# Side-chain substitutions in a minibinder against Rex

A loop phenylalanine stands out at this site on the redox-sensing transcriptional repressor Rex (Terrabacteria group), where it joins a nonpolar cluster near a long helix. A 64-residue helical minibinder was varied against this surface. All structures and outcomes came from computational modelling of the interface, and none was measured.

Target sequence: MLQNGIAKSVLTRLPLYLEYLIDLKETEGYSGYISATKIAMDLELGEVQVRKDLSFACGNGKPKLGYDLVALIEKIKDYLGCRQRKNAIIIGVGKLGSALLGYKGFERYGIHIIAGFDLKDKIEENESLVKEFTEKNVLEVFENNLIDIGIICVPKKFAQEVCDILVKMKIKAIWNFAPTRLKVPKNVLVQNENLAYSLSVVSSIINNKNK

Starting binder: SIKEYTKALIEIEELFVELKKEGMIDDEAITKEFKRNVENFLEKNDDDISKEDKKRILELLKQI

The predicted pose of the binder on its target:
């Protein structure tokens, strides 16, 4: 995730607002204006914080009315870059990689996963969208498509080799699920995920709220 | 409710097991902390957890 003069916490909250607003429009049929107060109440967040985030990212709403719902959704999408198509590939198509490959929710953020790659002996016979991970097969995809994001879902011991191949292909951003830090050139952006840590935090929260 | 938290914990345990099998979790210290959190939940809520859920939680702990 790139920061350009904006606090990282604002960038983590804006997607939360966007999902809420889209659900409100599409699931509940809500139309018209929505206030920062209603957003804060429904999301159980501080009204001052919500108002600051929306003002910073989207400008001020109309006094006493707030924001036009459709316009607010579009402004948040513009701010987050969700309207620009970004193509992604996944390396490693086990259970995690397969789940990401099939997840339709990425399209809300402009991300389209167009191919998966795995070892030949791990590819199921009828997997038409998954190819063997070789430089030749990866190069073919890069030659025919603009690939913005490489998603790494391979075990720790293969992660750096996979990363190095993607860097050779001029990948700009890597979303790394492997439990290791990757060495990359300065111009390659890496977002690391630590699923063990995340699950441990959730378990601790469950344990603490359950007195 | 305890029933809801128990179901959430089981889902988290199942995910932890699967991710560990796939090599997406490879941190022994965090794994021990996760196990401890699950064991603490069982101890604190023993009377409120069904026999079936307790058995499932214990089965999953063995796989971690």
């Amino acid at each position: 995730m790139l920061q350009n003069g904006i606090a990282k916490s604002v960038l983590t909250r804006l997607p939360l607002y966007l999902e809420y607003l889209i659900d409100l429009k599409e699931t509940e049929g809500y139309s018209g204006y929505i206030s920062a107060t209603k957003i804060a109440m429904d999301l159980e967040l501080g009204e001052v914080q919500v108002r600051k985030d929306l003002s910073f990212a989207c400008g001020n709403g109309k006094p006493k009315l707030g924001y036009d719902l459709v316009a607010l959704i579009e402004k948040i999408k513009d701010y987050l870059g969700c309207r620009q198509r970004k193509n992604a590939i996944i390396i490693g198509v086990g259970k995690l990689g397969s789940a990401l490959l099939g997840y339709k929710g990425f399209e809300r953020y402009g991300i389209h996963i167009i191919a998966g790659f795995d070892l030949k002996d791990k590819i199921e016979e009828n997997e038409s969208l998954v190819k063997e991970f070789t430089e030749k097969n990866v190069l073919e995809v890069f030659e025919n498509n603009l690939i913005d994001i490489g998603i790494i879902c391979v075990p720790k011991k293969f992660a750096q080799e996979v990363c190095d191949i993607l860097v050779k292909m001029k990948i700009k951003a890597i979303w790394n699920f492997a439990p290791t830090r990757l060495k990359v050139p300065k111009n390659v952006l890496v977002q690391n995920e630590n699923l063990a840590y995340s699950l441990s935090v959730v378990s601790s929260i469950i344990n603490n709220k359950n007195k | 409710s305890i029933k809801e938290y128990t179901k959430a914990l089981i889902e988290i345990e199942e995910l932890f097991v699967e991710l560990k099998k796939e090599g997406m979790i490879d941190d022994e210290a965090i794994t021990k902390e996760f196990k401890r959190n699950v064991e603490n939940f069982l101890e604190k809520n023993d009377d409120d957890i069904s026999k079936e859920d307790k058995k499932r939680i214990l089965e999953l702990l063995k796989q971690i």

Residues numbered up to 64 belong to the binder, and all higher numbers to the target. Each candidate was built from and compared with the current lead, initially the starting binder.

## 1. Positions 22, 30 and 44

Predicted binding after E to Q at position 22, I to L at 30 and K to S at 44 was far worse than that of the starting binder. E22, in helix 1, had hydrogen-bonded to the backbone of target K95 and L96, a role suited to a carboxylate. In helix 2, I30 had rested on A196 and Y197, while K44 only grazed the target. No reliable pose emerged, leaving the cause unassigned.

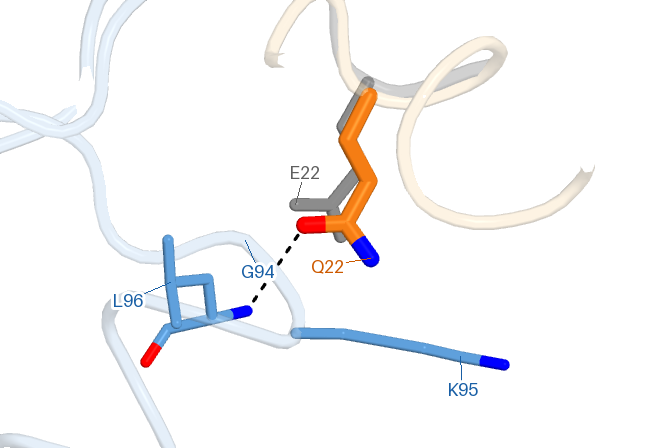
E to Q at position 22 near target G94, K95 and L96, with the old side chain gray, the new one orange and target residues blue. Each close-up shows one of several predicted models, with close polar atoms joined by dashes; the text goes by what most predictions agree on, which may be fewer bonds.

## 2. Positions 12, 15, 25 and 40

With I to F at position 12, L to V at 15, I to V at 25 and N to H at 40, the modelled interface bound worse. I12 and L15 of helix 1 had covered target L199, and loop residue I25 had met A196. Crowding by phenylalanine or gaps left by valine were possible, but the pose was too uncertain to tell.

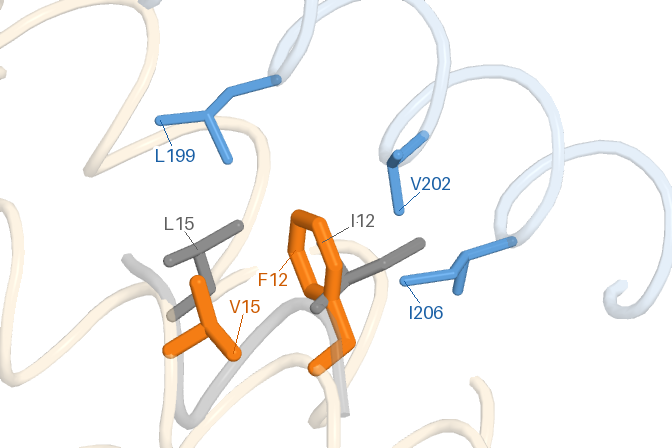
I to F at position 12 and L to V at 15, with target L199, V202 and I206.

## 3. Positions 18 and 30

On substituting E to D at position 18 and I to M at 30, predicted binding improved. The shorter acid in helix 1 kept its salt bridge to target K95. M30 retained A196 and Y197 and added a backbone hydrogen bond with S200, although I12 lost L199. Flexible methionine may have let helix 2 settle more closely, but neither substitution was tested alone. This became the current lead.

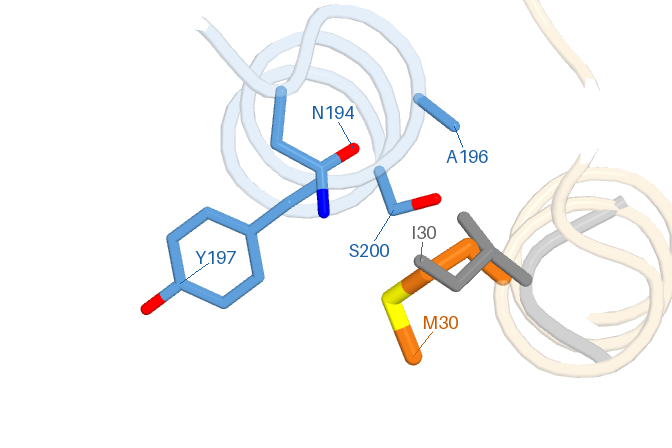
I to M at position 30, with target A196, Y197 and S200.

## 4. Position 41

F to I at position 41 was predicted to be detrimental to binding. The helix 2 ring had lain against target I206 and N210. No dependable pose was found for isoleucine, which suggested that nonpolar character alone could not replace the ring's reach.

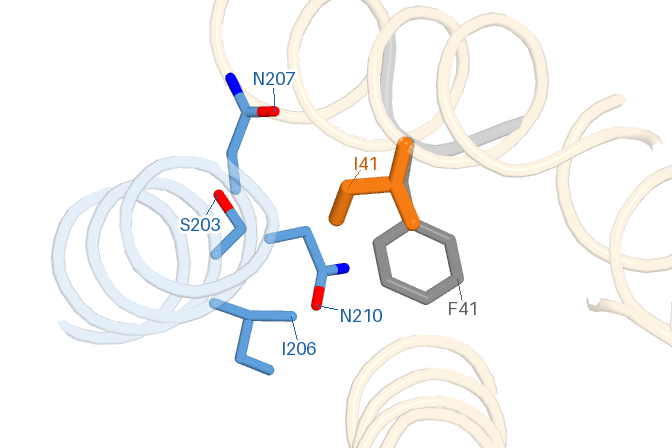
F to I at position 41, with target I206, N207 and N210.

## 5. Position 25

Computed binding after I to E at position 25 fell far below that of the current lead. The complex could not be placed with confidence. Since this loop isoleucine had sat on target A196, the likely cost was a charge forced against a nonpolar surface.

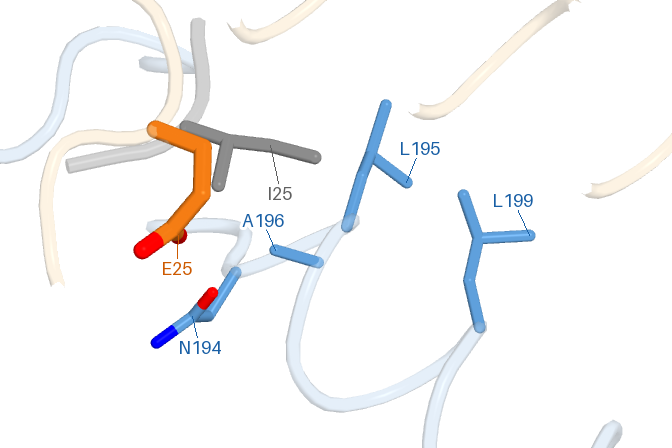
I to E at position 25, with target L195, A196 and L199.

## 6. Position 41

For the variant with F to N at position 41, the interface was predicted to bind worse, and its pose was unresolved. Small, polar asparagine presumably could not cover target I206 as the ring had. As with isoleucine, the result pointed to a need for a broad side chain.

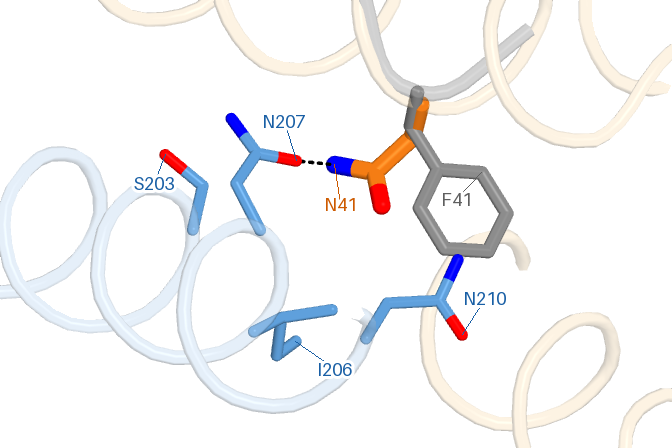
F to N at position 41, with target I206, N207 and N210.

## 7. Positions 8, 19, 22 and 40

With A to S at position 8, L to F at 19, E to L at 22 and N to T at 40, predicted binding suffered greatly. A8 and N40 had been peripheral, whereas L19 in helix 1 had touched target L195. Leucine at 22 could not reproduce the glutamate's hydrogen bonds, a plausible cause that the lack of a reliable pose left unconfirmed.

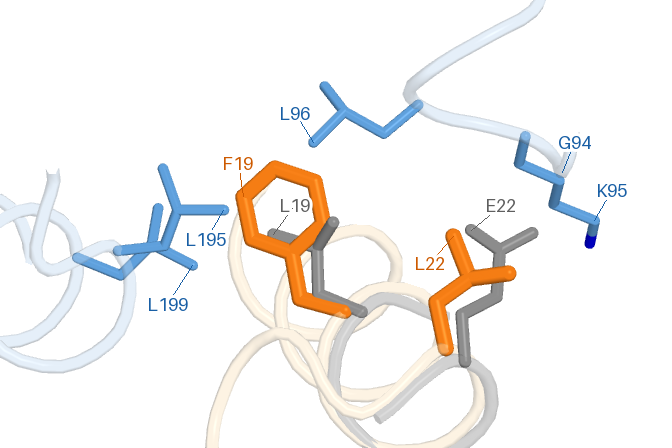
E to L at position 22 and L to F at 19, laid onto the earlier design's pose beside target K95, L96 and L195.

## 8. Positions 16, 26, 34 and 40

Together, F to W at position 16, D to L at 26, F to Y at 34 and N to M at 40 were predicted to be highly detrimental. F16 and F34 had met target L199 from helices 1 and 2, and loop residue D26 had paired with K156. Losing that salt bridge or crowding L199 may have mattered, but no credible pose was available to judge.

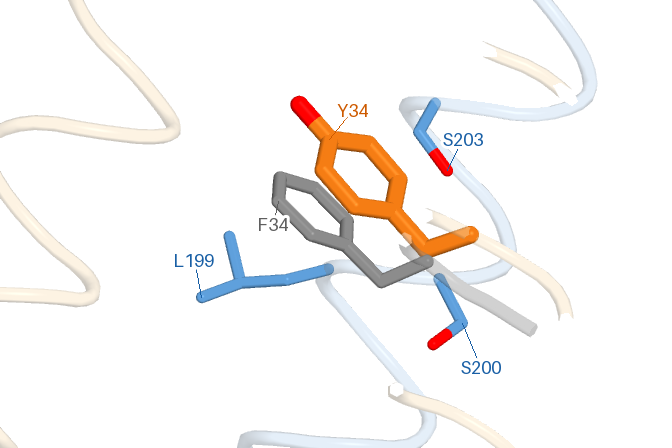
F to Y at position 34, laid onto the earlier design's pose beside target L199, S200 and S203.

## 9. Positions 19, 22, 26 and 41

Modelled binding after L to A at position 19, E to Q at 22, D to N at 26 and F to L at 41 was far worse than that of the current lead. The candidate neutralized the acids facing target K95 and K156 and shrank the side chains on L195 and I206. Its pose was uncertain, and any of these losses could have contributed.

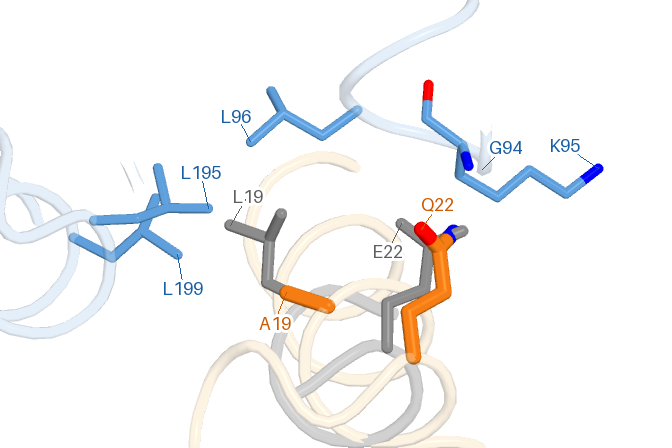
E to Q at position 22 and L to A at 19, with target K95, L96 and L195.

## 10. Positions 5, 8 and 16

With Y to R at position 5, A to M at 8 and F to Y at 16, the computed interface bound better. All three lay in helix 1. R5 gave up tyrosine's contacts with target K209 and N210 but hydrogen-bonded to the I206 backbone. M8 packed against I206, which alanine had scarcely reached, and Y16 stayed on L199. Elsewhere, L9 gained I206, I25 gained L195 and F41 lost N210. Fuller burial of I206 plausibly explained the joint gain, and the candidate became the current lead.

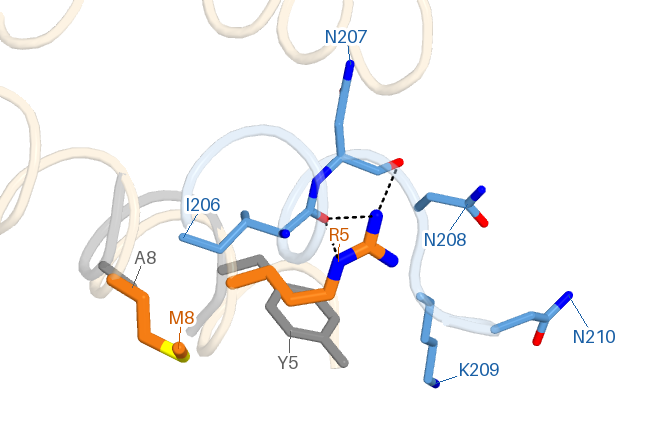
Y to R at position 5 and A to M at 8, with target I206, K209 and N210.

## 11. Position 12

On substituting I to L at position 12, predicted binding was essentially unaffected. Leucine kept target V202 and S203 and exchanged I206 for L199, apparently an even trade between nonpolar partners. I12 was retained.

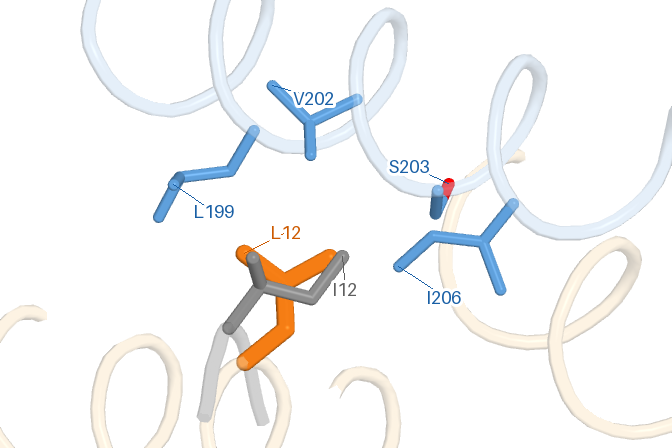
I to L at position 12, with target L199, V202, S203 and I206.

## 12. Positions 7, 9, 30 and 62

The combination of K to Q at position 7, L to Q at 9, M to T at 30 and K to A at 62 was expected to weaken binding. Q9 swapped packing on target I206 for hydrogen bonds to S203 and N207. The shorter T30 kept A196 but lost Y197 and S200. I12 also left I206, and N37 left S203, while positions 7 and 62 made no lasting contact. The new polar bonds seemingly did not repay these losses.

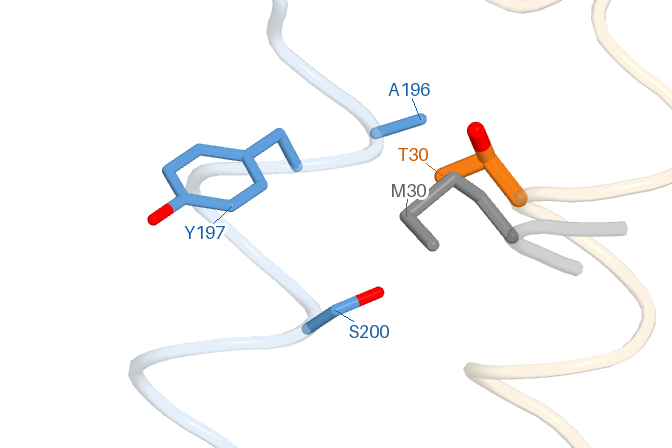
M to T at position 30, with target A196, Y197 and S200.

## 13. Position 9

Predicted binding after L to M at position 9 was better than that of the current lead, which this candidate replaced. Both side chains rested on target I206, so the contacts did not explain the gain. Unbranched methionine may simply have fitted more snugly.

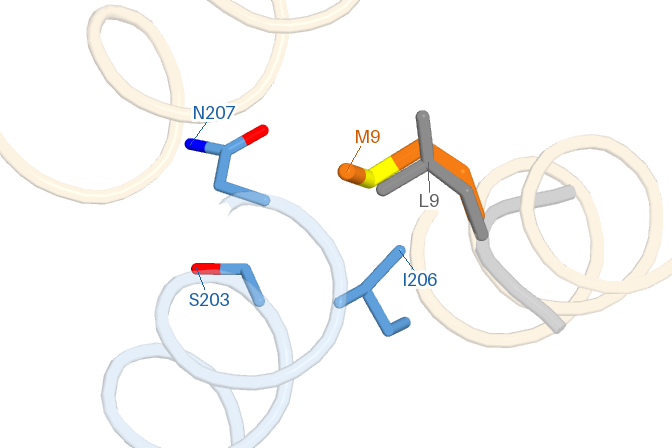
L to M at position 9, with target S203, I206 and N207.

## 14. Positions 16, 29, 40 and 50

With Y to W at position 16, A to P at 29, N to Q at 40 and S to P at 50, the modelled interface bound better. The larger ring reached target A196 as well as L199, and Q40 in helix 2 hydrogen-bonded to N207, which asparagine had only brushed. Neither proline made steady target contact, and I25 lost L195. All four were carried forward, their separate effects unknown. Tryptophan's presence here suggested that it alone had not undone candidate 8.

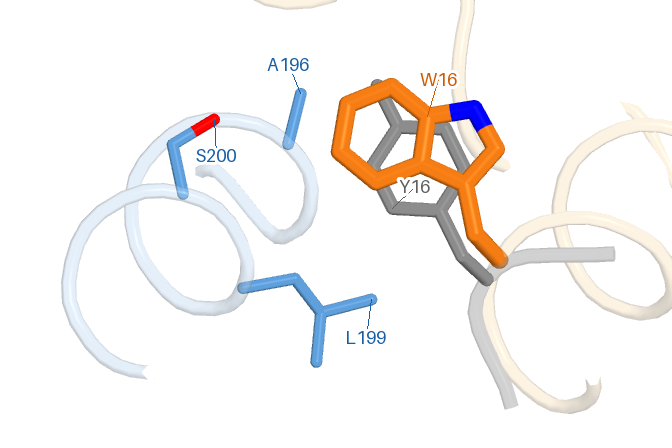
Y to W at position 16, with target A196, L199 and S200.

## 15. Position 5

On substituting R to D at position 5, predicted binding stayed about the same. Arginine's hydrogen bonds to the backbone of target I206 and K209 gave way to a salt bridge with K209, while I12 lost I206 and F41 lost N207. The charge pair may have offset those losses. R5 was retained.

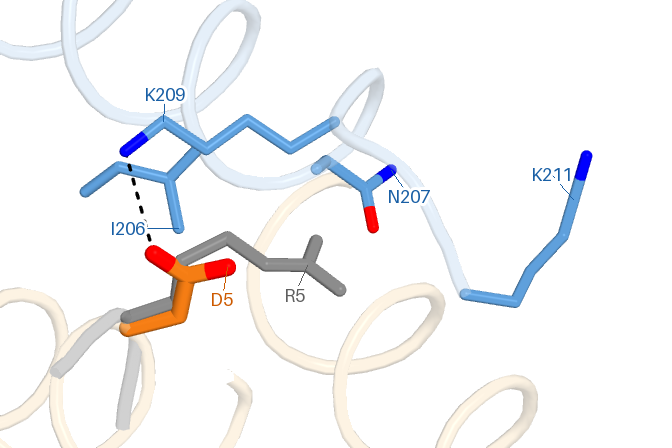
R to D at position 5, with target I206, N207 and K209.

## The resulting design and the target's preferences

Candidate 14 was the overall best. It combined the substitutions of candidates 3, 10, 13 and 14, had a confidently modelled interface, and was predicted to bind far better than the starting binder.

Final binder: SIKERTKMMIEIEELWVDLKKEGMIDDEPMTKEFKRNVEQFLEKNDDDIPKEDKKRILELLKQI

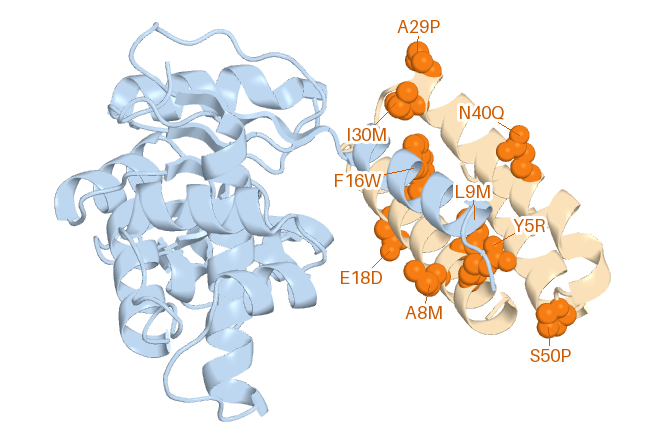
The final complex, with the target pale blue, the binder pale orange and side chains that differ from the start as orange spheres.

The predictions favored nonpolar coverage of the target helix from A196 to I206. This came from methionines at binder positions 8, 9 and 30, isoleucine or leucine at 12, leucine at 15, isoleucine at 25, and aromatic rings at 16, 34 and 41. L19 covered L96 and L195, and M24, which was never varied, sat in the cluster around target F177.

Around this core, the favored designs kept acids at 18, 22 and 26, facing K95, the K95 and L96 backbone, and K156, respectively. N37 and Q40 supplied hydrogen bonds to S203 and N207, and position 5 accepted either charge.

The predictions argued most directly against an acid at 25 or a smaller replacement for F41. Removing the acids at 22 and 26, or placing polar residues at 9 and 30, also appeared unfavorable, though only in combination with other substitutions.